The target was a toxin from Aquificota, possibly a single domain of it: MVFTWDTDKNQKLKNSEDRNFKGFEDVILAILEDRLLDILENKNYPNQVILVVEIEDYIYAVPTILSIEEYEEGKTIFAEFKTLYPSRKLSKMYKGGKKNE

The starting antibody Fv, numbered sequentially along each chain, was: VH: EVQLVESGGGLVKPGGSLKLSCAASGFDFSKKFMSWVRQSPEKRLEWVAEVKRNGSIKYYPDTLTGRFTISRDNAKNTLYLEMTSLRSEDTAMYYCASLGFTGSYWGQGTLVTVSA VL: DIVMTQSPSSLAVSVGEKVTMSCRSSQSIGNKLLLFFLLAWFQQKPGQSPKMLIYWGSNRASGVPDRFTGSGSGTDFTLTISSVQAEDLAVYYCKQSGTYITFGGGTKLEIK

Predicted complex (target, then binder):
């Protein structure tokens, strides 16, 4: 699996308070730490999916283009992250209750 | 060490009810989606239910909707499956599982036998 | 709902042989790669619970040997074992994880 993104977009996200200053590197880290919670169909953009990830106790939606390309004698899945945003709706669906209180 | 330990299986007559429990340890239970998966005597695996981290969001296959209820108690690290109107085709080994995208945890299962 | 059909239902091979087994989805979804991305393969050895081998269609789970390879496109997916070992005796299941989770019927691998 290869992850890609637009560098200028990532820089804008990392400088945005509305995005809690998160960028696509934070998405990769969340995926590697088993915090990818779901992958949703994007009905408005059939070539895109929506990754649902947890980053520092917030739930983010990450619209992503998936593709597969032949590379040397194998196939490789490419995931191009388009943007990320915190989602109150997804937080209600995917955040559990309080930790063992 | 991750552990999932199922209990509550047994022999029950058709039309009966049974409640399964699964005790979890060795991981952050409140952060995981939890599932029940059953395996028939013919070795077919069938997903039975899933509950999201928020215990109020639950999913079932259409064929089982209305008969089975999944629930969780994050304070006790315990997953439950309440089964009603049991039929002979519900006879199976019932596994407690966490079915993540990059890994899974499974218990050893508890046997439910539905027989006259 | 989506039905996952595996073939063959069983096969027997000698140690060192190559094995290929298939899993087919009854339907596609909007994004043609999403179904492959949602696909996983599980191994269940006798007397044990299932264990994940492959996730995201082609990624090996932690500790899974290089001889296991997942591939596919569209609605047709394969698991390949390049050089079967005695410890590979198991039933192999594919799973897709859309809105509903479905398993294939399994392929039983026996070692001669």
């Amino acid at each position: 699996m290869v992850f890609t993104w637009d560098t200028d977009k990532n820089q804008k996200l990392k400088n945005s308070e509305d995005r809690n200053f998160k960028g696509f590197e934070d998405v990769i880290l969340a995926i590697l730490e088993d915090r990818l919670l779901d992958i949703l169909e994007n009905k408005n953009y059939p070539n895109q999916v929506i990754l649902v990830v947890e980053i520092e106790d917030y739930i983010y939606a990450v619209p992503t283009i998936l593709s597969i390309e032949e590379y040397e004698e194998g196939k490789t899945i490419f995931a191009e992250f388009k943007t990320l945003y915190p989602s109150r709706k997804l937080s209600k669906m995917y955040k559990g209750g309080k930790k063992n209180e | 060490e991750v552990q999932l330990v199922e209990s509550g299986g047994g022999l029950v007559k058709p039309g009966g009810s049974l409640k399964l429990s699964c005790a979890a340890s060795g991981f952050d239970f409140s952060k995981k989606f939890m599932s029940w998966v059953r395996q028939s005597p013919e070795k077919r695996l069938e997903w039975v239910a899933e509950v999201k981290r928020n215990g109020s969001i639950k999913y079932y296959p259409d064929t089982l909707t209305g008969r089975f209820t999944i629930s969780r108690d994050n304070a006790k690290n315990t997953l439950y499956l309440e089964m009603t109107s049991l039929r002979s085709e519900d006879t199976a080994m019932y596994y407690c599982a966490s079915l993540g995208f990059t890994g899974s945890y499974w218990g050893q299962g508890t046997l439910v036998t539905v027989s006259a | 709902d989506i039905v996952m059909t595996q073939s063959p239902s069983s096969l027997a091979v000698s140690v060192g042989e190559k094995v290929t087994m298939s899993c087919r989805s009854s339907q596609s979804i909007g994004n043609k790669l999403l179904l492959f991305f949602l696909l996983a393969w599980f191994q269940q050895k006798p007397g044990q619970s299932p264990k994940m081998l492959i996730y995201w269609g082609s990624n090996r789970a932690s500790g899974v040997p290089d001889r296991f390879t997942g591939s596919g496109s569209g609605t047709d997916f394969t698991l390949t074992i390049s050089s079967v070992q005695a410890e590979d005796l198991a039933v192999y299941y594919c799973k897709q994880s859309g809105t509903y989770i479905t398993f294939g019927g399994g392929t039983k691998l026996e070692i001669k």

All structures and outcomes below reflect what a model predicted, and none was measured in a laboratory.

The first candidate combined VH S30Y, R53Y and F101D with VL F37D, and computed binding went down sharply. It could not be placed reliably, so only the old contacts offered clues. VH R53 had formed a salt bridge with target E54, VH F101 had lain against target L36 through I39, and VL F37 against target M1, I39 and L66. Removing the bridge and bringing carboxylates to largely nonpolar surfaces were plausible costs.

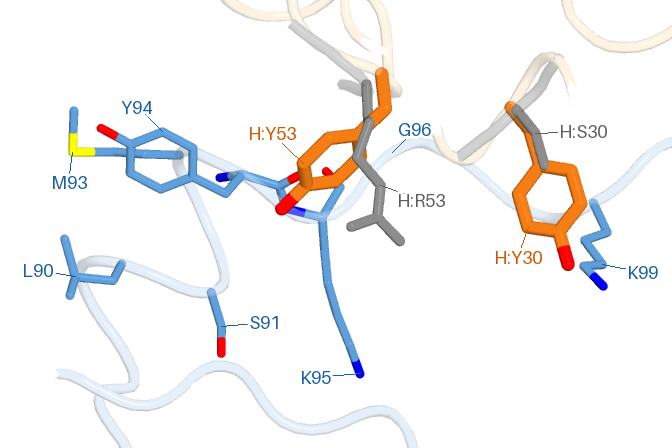
VH R53Y and S30Y are laid onto the earlier pose near target Y94, G96 and K99, with old side chains gray, new ones orange and target residues blue. Dashes in these pictures mark polar contacts in a single prediction; the text counts only contacts that most of the models share.

Together, VH F33Y, Y59L and T102I and VL S58D were predicted to be harmless but no improvement. VH Y33 gave up target L37, stayed against target Y94 and added a hydrogen bond to its backbone. VH I102 met target L32 and D34, while VH L59 and VL D58 made no lasting contact. Gains and losses may have cancelled.

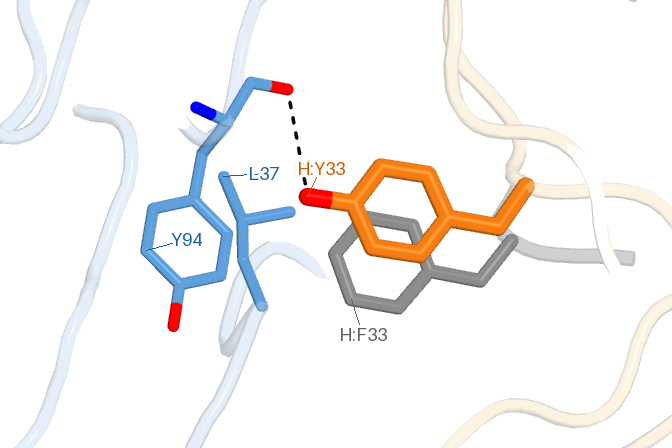
VH F33Y is shown with target L37 and Y94.

Pairing VH R53H with VL F37P was predicted to be very damaging. No dependable pose emerged. Histidine, shorter than arginine and mostly neutral, probably could not sustain the salt bridge to target E54, and proline may have distorted CDR-L1. Neither swap was tested alone.

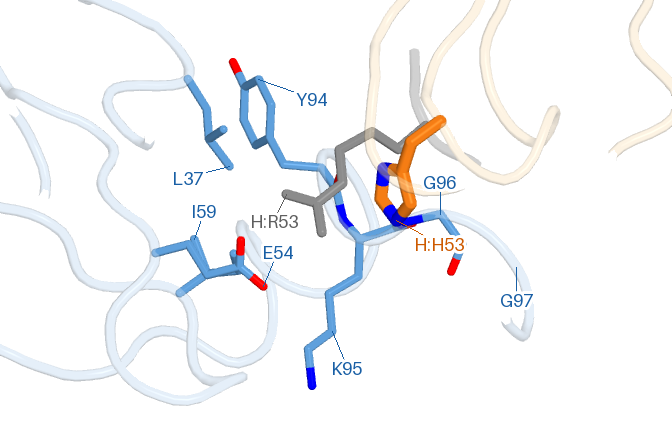
VH R53H is laid onto the earlier pose beside target E54, Y94 and G96.

VL F37L alone was predicted to be helpful, and this candidate became the baseline. Leucine kept the contacts with target M1, I39 and L66 and also reached I77. Nearby, VL N31 lost target N47 and V49, and VL L38 lost target I39. A smaller, branched side chain apparently fitted this hydrophobic patch better than a flat ring.

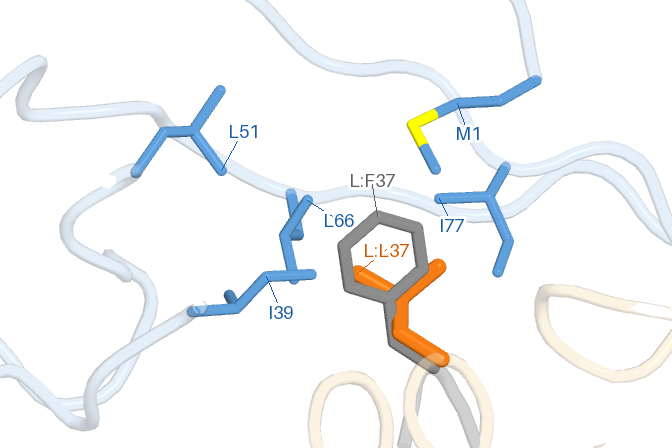
VL F37L is shown among target M1, I39, L66 and I77.

With VL I29R and G30S, computed binding went up, and both swaps were kept. VL S30 retained the backbone hydrogen bond to target E41 and added one through its hydroxyl, a good partner for a carboxylate. VL R29 only grazed E41, where isoleucine had packed, and VL N31 regained its bond to the target N47 backbone. The added hydrogen bonding may explain the gain, though the swaps were not separated.

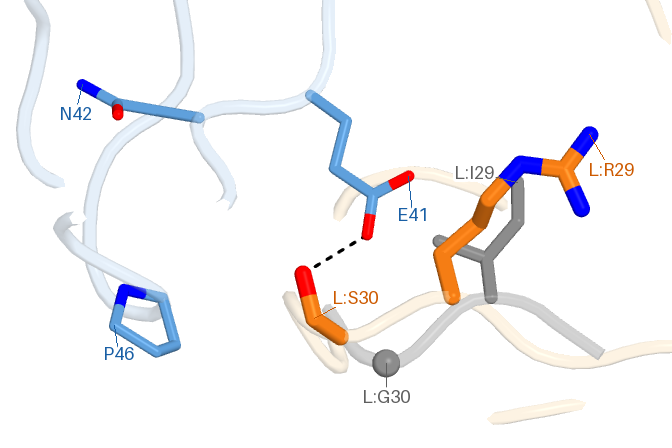
VL G30S and I29R are shown near target E41, N42 and P46.

The next candidate carried VH F101L with VL L34I, T99R and Y100L, and its predicted effect was positive. In a shifted pose, VH L101 covered less of the target than phenylalanine had, keeping target L36 and gaining a backbone hydrogen bond to target D34. VL I34 preserved the contacts with target I39, E41 and V49. Where threonine had been idle, VL R99 bonded through its backbone to target D38 and leaned on Y94, despite the like charge of target K99 nearby. VL L100 stayed unengaged. The additions seemingly outweighed losing the VH I57 contact with target M93 and the VL N31 bond to target N47. All four swaps entered the baseline.

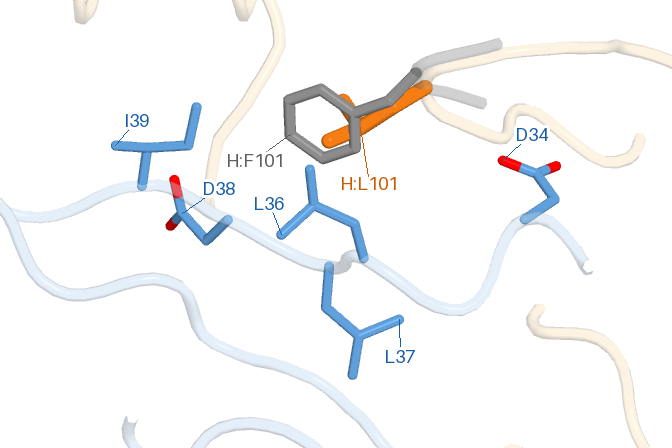
VH F101L is shown with target D34 and L36 through I39.

VH I57G left computed binding about level and was not retained. Isoleucine had rested on target G96 and G97, whereas glycine only brushed K95 and G96, suggesting that this packing contributed little.

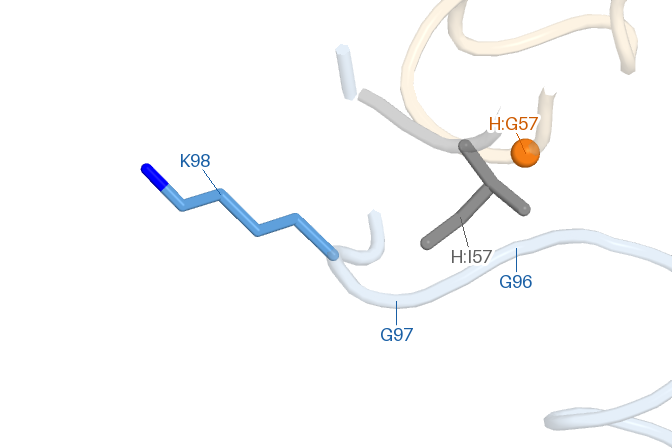
VH I57G is shown beside target G96, G97 and K98.

At the same position, VH I57S was predicted to be tolerated, without advantage. Serine replaced the packing with hydrogen bonds to the backbone of target K95 and G96. Such bonds may merely have repaid the cost of displacing water, and the baseline kept isoleucine.

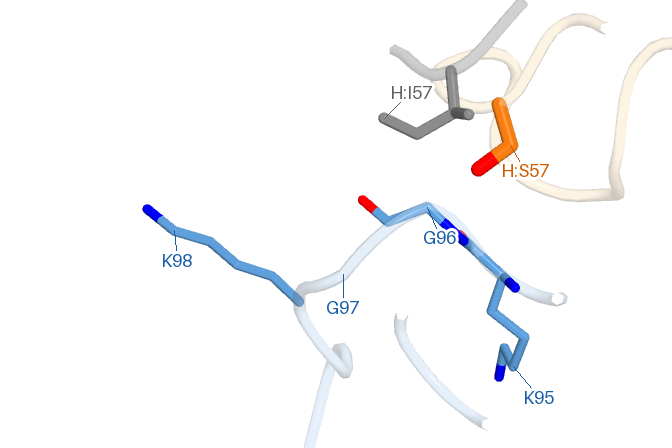
VH I57S is shown with target K95 through K98.

For VH I57Y with K58Q, the predicted effect was neutral. VH Y57 lay against target K95 and G96, while VH Q58 lost the lysine's contact with target E101 and only skimmed K98. Neither swap was kept, and VH position 57 appeared indifferent to side-chain size.

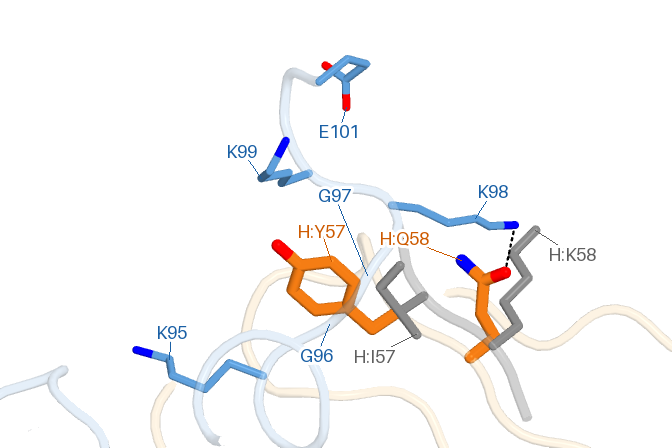
VH I57Y and K58Q are shown near target K95, G96, K98 and E101.

A candidate with VH K52F and L101V plus VL L33S and G98V was expected to hurt binding greatly. VH F52 lost the lysine's contact with target Y94, VH V101 no longer reached target L36, and VL S33 gave up the packing along target L66, S67 and I68. VL V98 made only glancing contact, and neighbouring VL R99 lost its bond to target D38. New contacts around target I68 and K75 apparently could not offset such widespread losses.

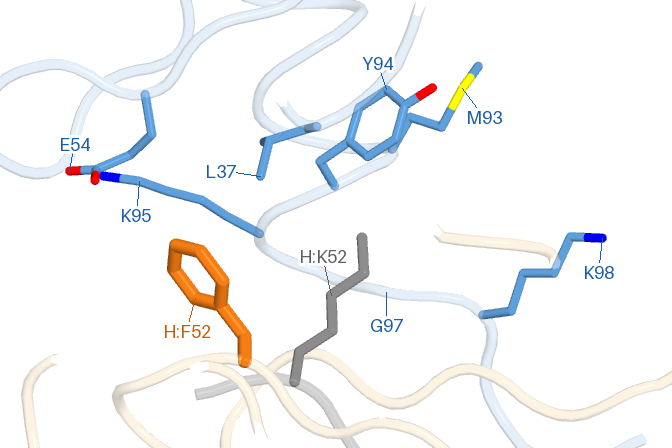
VH K52F is shown with target L37, E54 and Y94.

Computed binding fell steeply with VH Y59R, VL F36W and VL L37F. The pose moved, and the restored VL F37 kept target I39, L66 and I77 but not M1. Yet VL W36 gained target I68 and K75, VH R59 lightly met target L37 and Y94, and further VH contacts appeared. The contacts did not explain so large a drop, although its direction agreed with the earlier preference for VL L37.

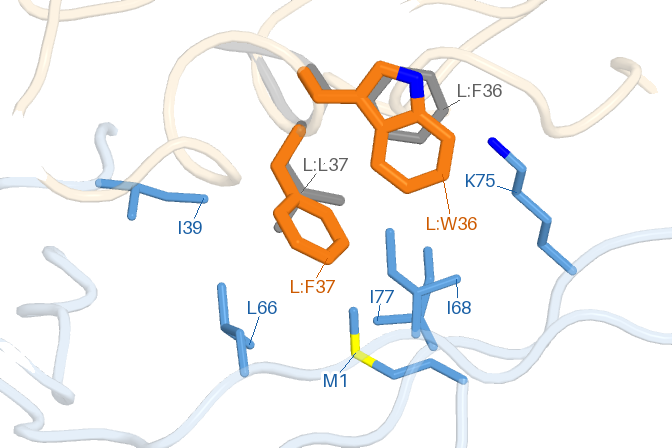
VL L37F and F36W are shown among target M1, I39, I68, K75 and I77.

VH S56D with VL R29L was predicted to be harmful. VH position 56 remained at the fringe near target G96, and VL L29 rested on target E41 as arginine did in the baseline. With contacts so similar, charge was one possible cause, since the pair removed a positive group beside E41 and added a negative one to a binder facing several acidic residues.

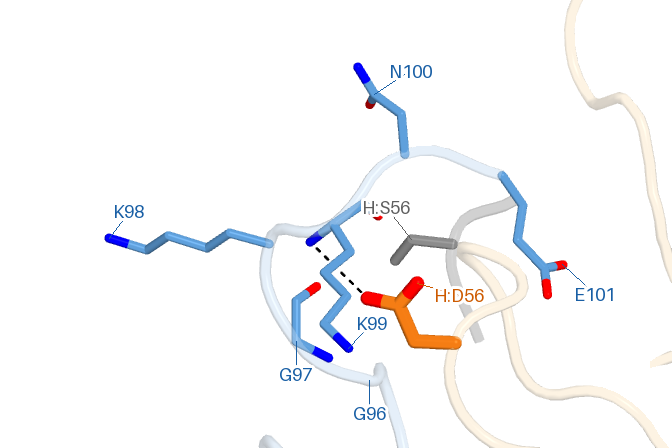
VH S56D is shown beside target G96 through E101.

The combination of VH K58T, VH T102R and VL S58F was predicted to be advantageous and became the baseline. As the pose shifted, VH R102 kept a backbone bond to target D34, lost the threonine's side-chain bond, packed against target L32 and D34, and bonded to the L32 backbone. VH G103 also gained a bond to D34. VL F58, replacing an unengaged serine, covered target I68, K75, T76 and I77. Meanwhile, VH T58 let go of target E101, and VL L37 of target M1 and L66. The new aromatic packing, the rearranged CDR-H3 contacts or both could have produced the gain.

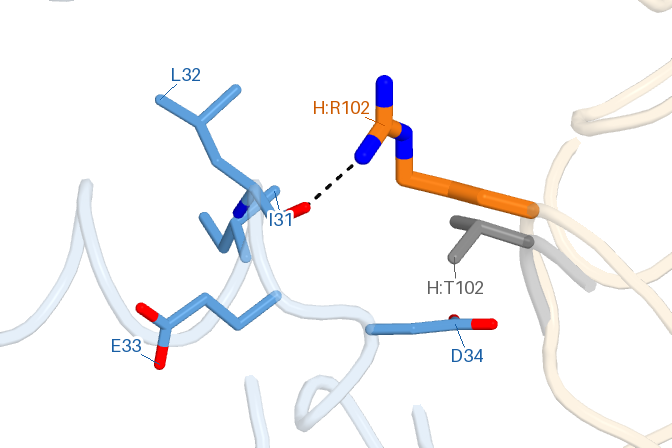
VH T102R is shown with target I31 through D34.

VH G103P was predicted to be harmless, with no benefit, and was not adopted. Proline, which lacks an amide hydrogen, lost the backbone bond to target D34, while VH L101 and R102 released target L36 and L32, respectively. The contacts did not reveal why these losses cost so little.

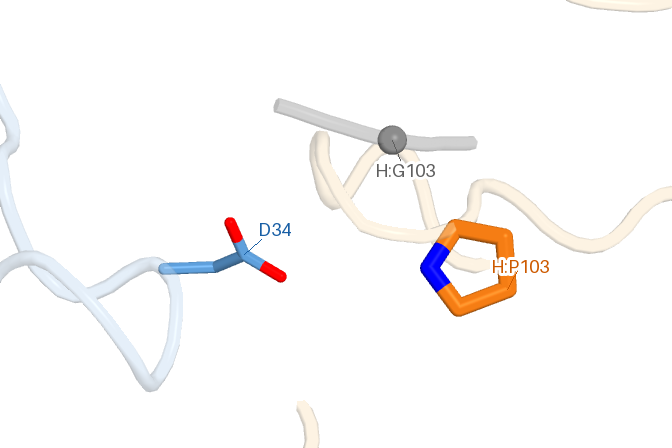
VH G103P is shown beside target D34.

For VH I57V with VL L33I, L37F and G98T, the predicted effect was strongly negative. VH V57 kept target G96 but not K95, VL I33 matched the leucine's contacts, and VL T98 had no stable partner. VL F37 added target M1 and L66, and VH K31 and K32 gained salt bridges. However, VH R53 lost its bridge to target D57, and VH L101 and R102 lost their backbone bonds to target D34. Those losses may have dominated, but no single swap could be blamed.

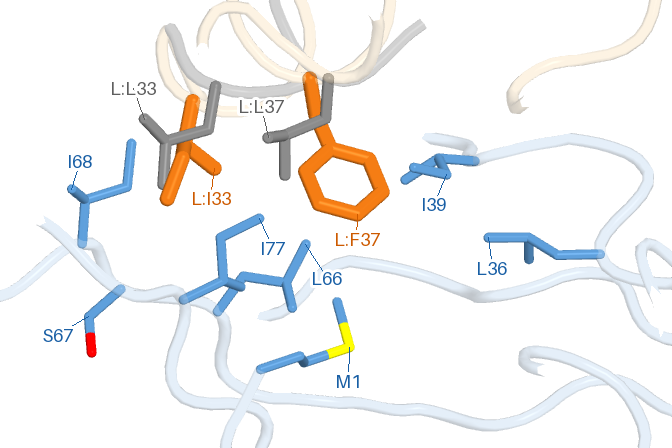
VL L37F and L33I are shown among target M1, I39, L66, I68 and I77.

VH F33M with VL R99F left computed binding essentially unchanged, so the baseline stood. VH M33 lost target L37 and scarcely reached Y94. VL F99 reproduced the arginine's backbone bond to target D38 and its packing against target M93 and Y94, suggesting that bulk mattered more there than charge.

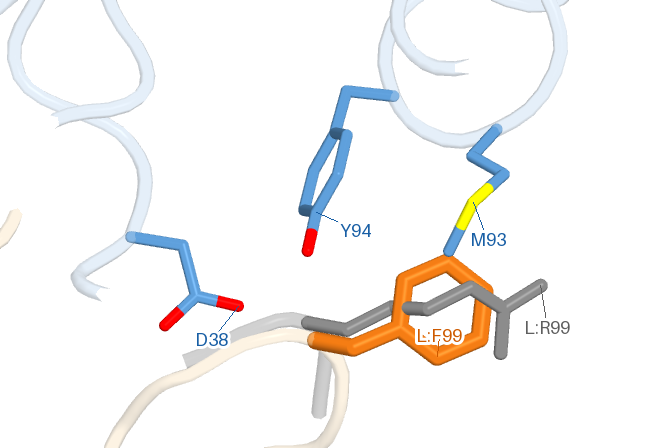
VL R99F is shown with target D38, M93 and Y94.

The best design overall carried VH K58T, F101L and T102R with VL I29R, G30S, L34I, F37L, S58F, T99R and Y100L. Its interface was modelled with confidence, and its predicted binding was far better than that of the starting Fv. Its sequence was: VH: EVQLVESGGGLVKPGGSLKLSCAASGFDFSKKFMSWVRQSPEKRLEWVAEVKRNGSITYYPDTLTGRFTISRDNAKNTLYLEMTSLRSEDTAMYYCASLGLRGSYWGQGTLVTVSA VL: DIVMTQSPSSLAVSVGEKVTMSCRSSQSRSNKLILFLLLAWFQQKPGQSPKMLIYWGFNRASGVPDRFTGSGSGTDFTLTISSVQAEDLAVYYCKQSGRLITFGGGTKLEIK

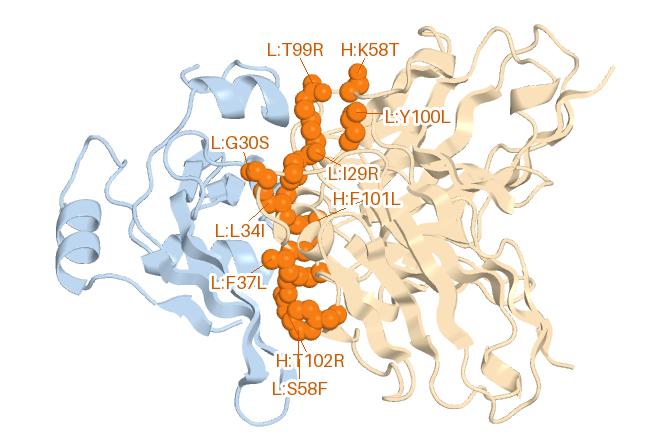
The whole final complex is shown with the target pale blue, the binder pale orange and side chains that differ from the start as orange spheres.

Overall, the predictions favored hydrophobic VL side chains over the target strands bearing I39, V49, L66, I68 and I77. VL L33, I34, F36, L37, L38, W56 and F58 supplied this cover, and leucine over phenylalanine at VL 37 was the only gain traced to a single swap. Beside target E41, the favored pair was VL R29 and S30, a positive side chain and a small polar one. At VL 99, a large side chain, charged or aromatic, suited target M93 and Y94.

In VH, the predictions favored a positive R53 facing target E54 and D57, the long K52 side chain against target Y94, and a CDR-H3 whose backbone bonded to target D34 while L101 and R102 packed against target L36 and L32. VH 57 accepted varied side chains, and VH 103 tolerated proline. On the weaker evidence of combined swaps, the changes to avoid were aspartate or proline at VL 37, replacement of VH K52 or R53, valine or aspartate at VH 101, serine at VL 33, branched residues in place of VL G98, and VH S56D together with VL R29L. Extra contacts alone did not reliably raise computed binding.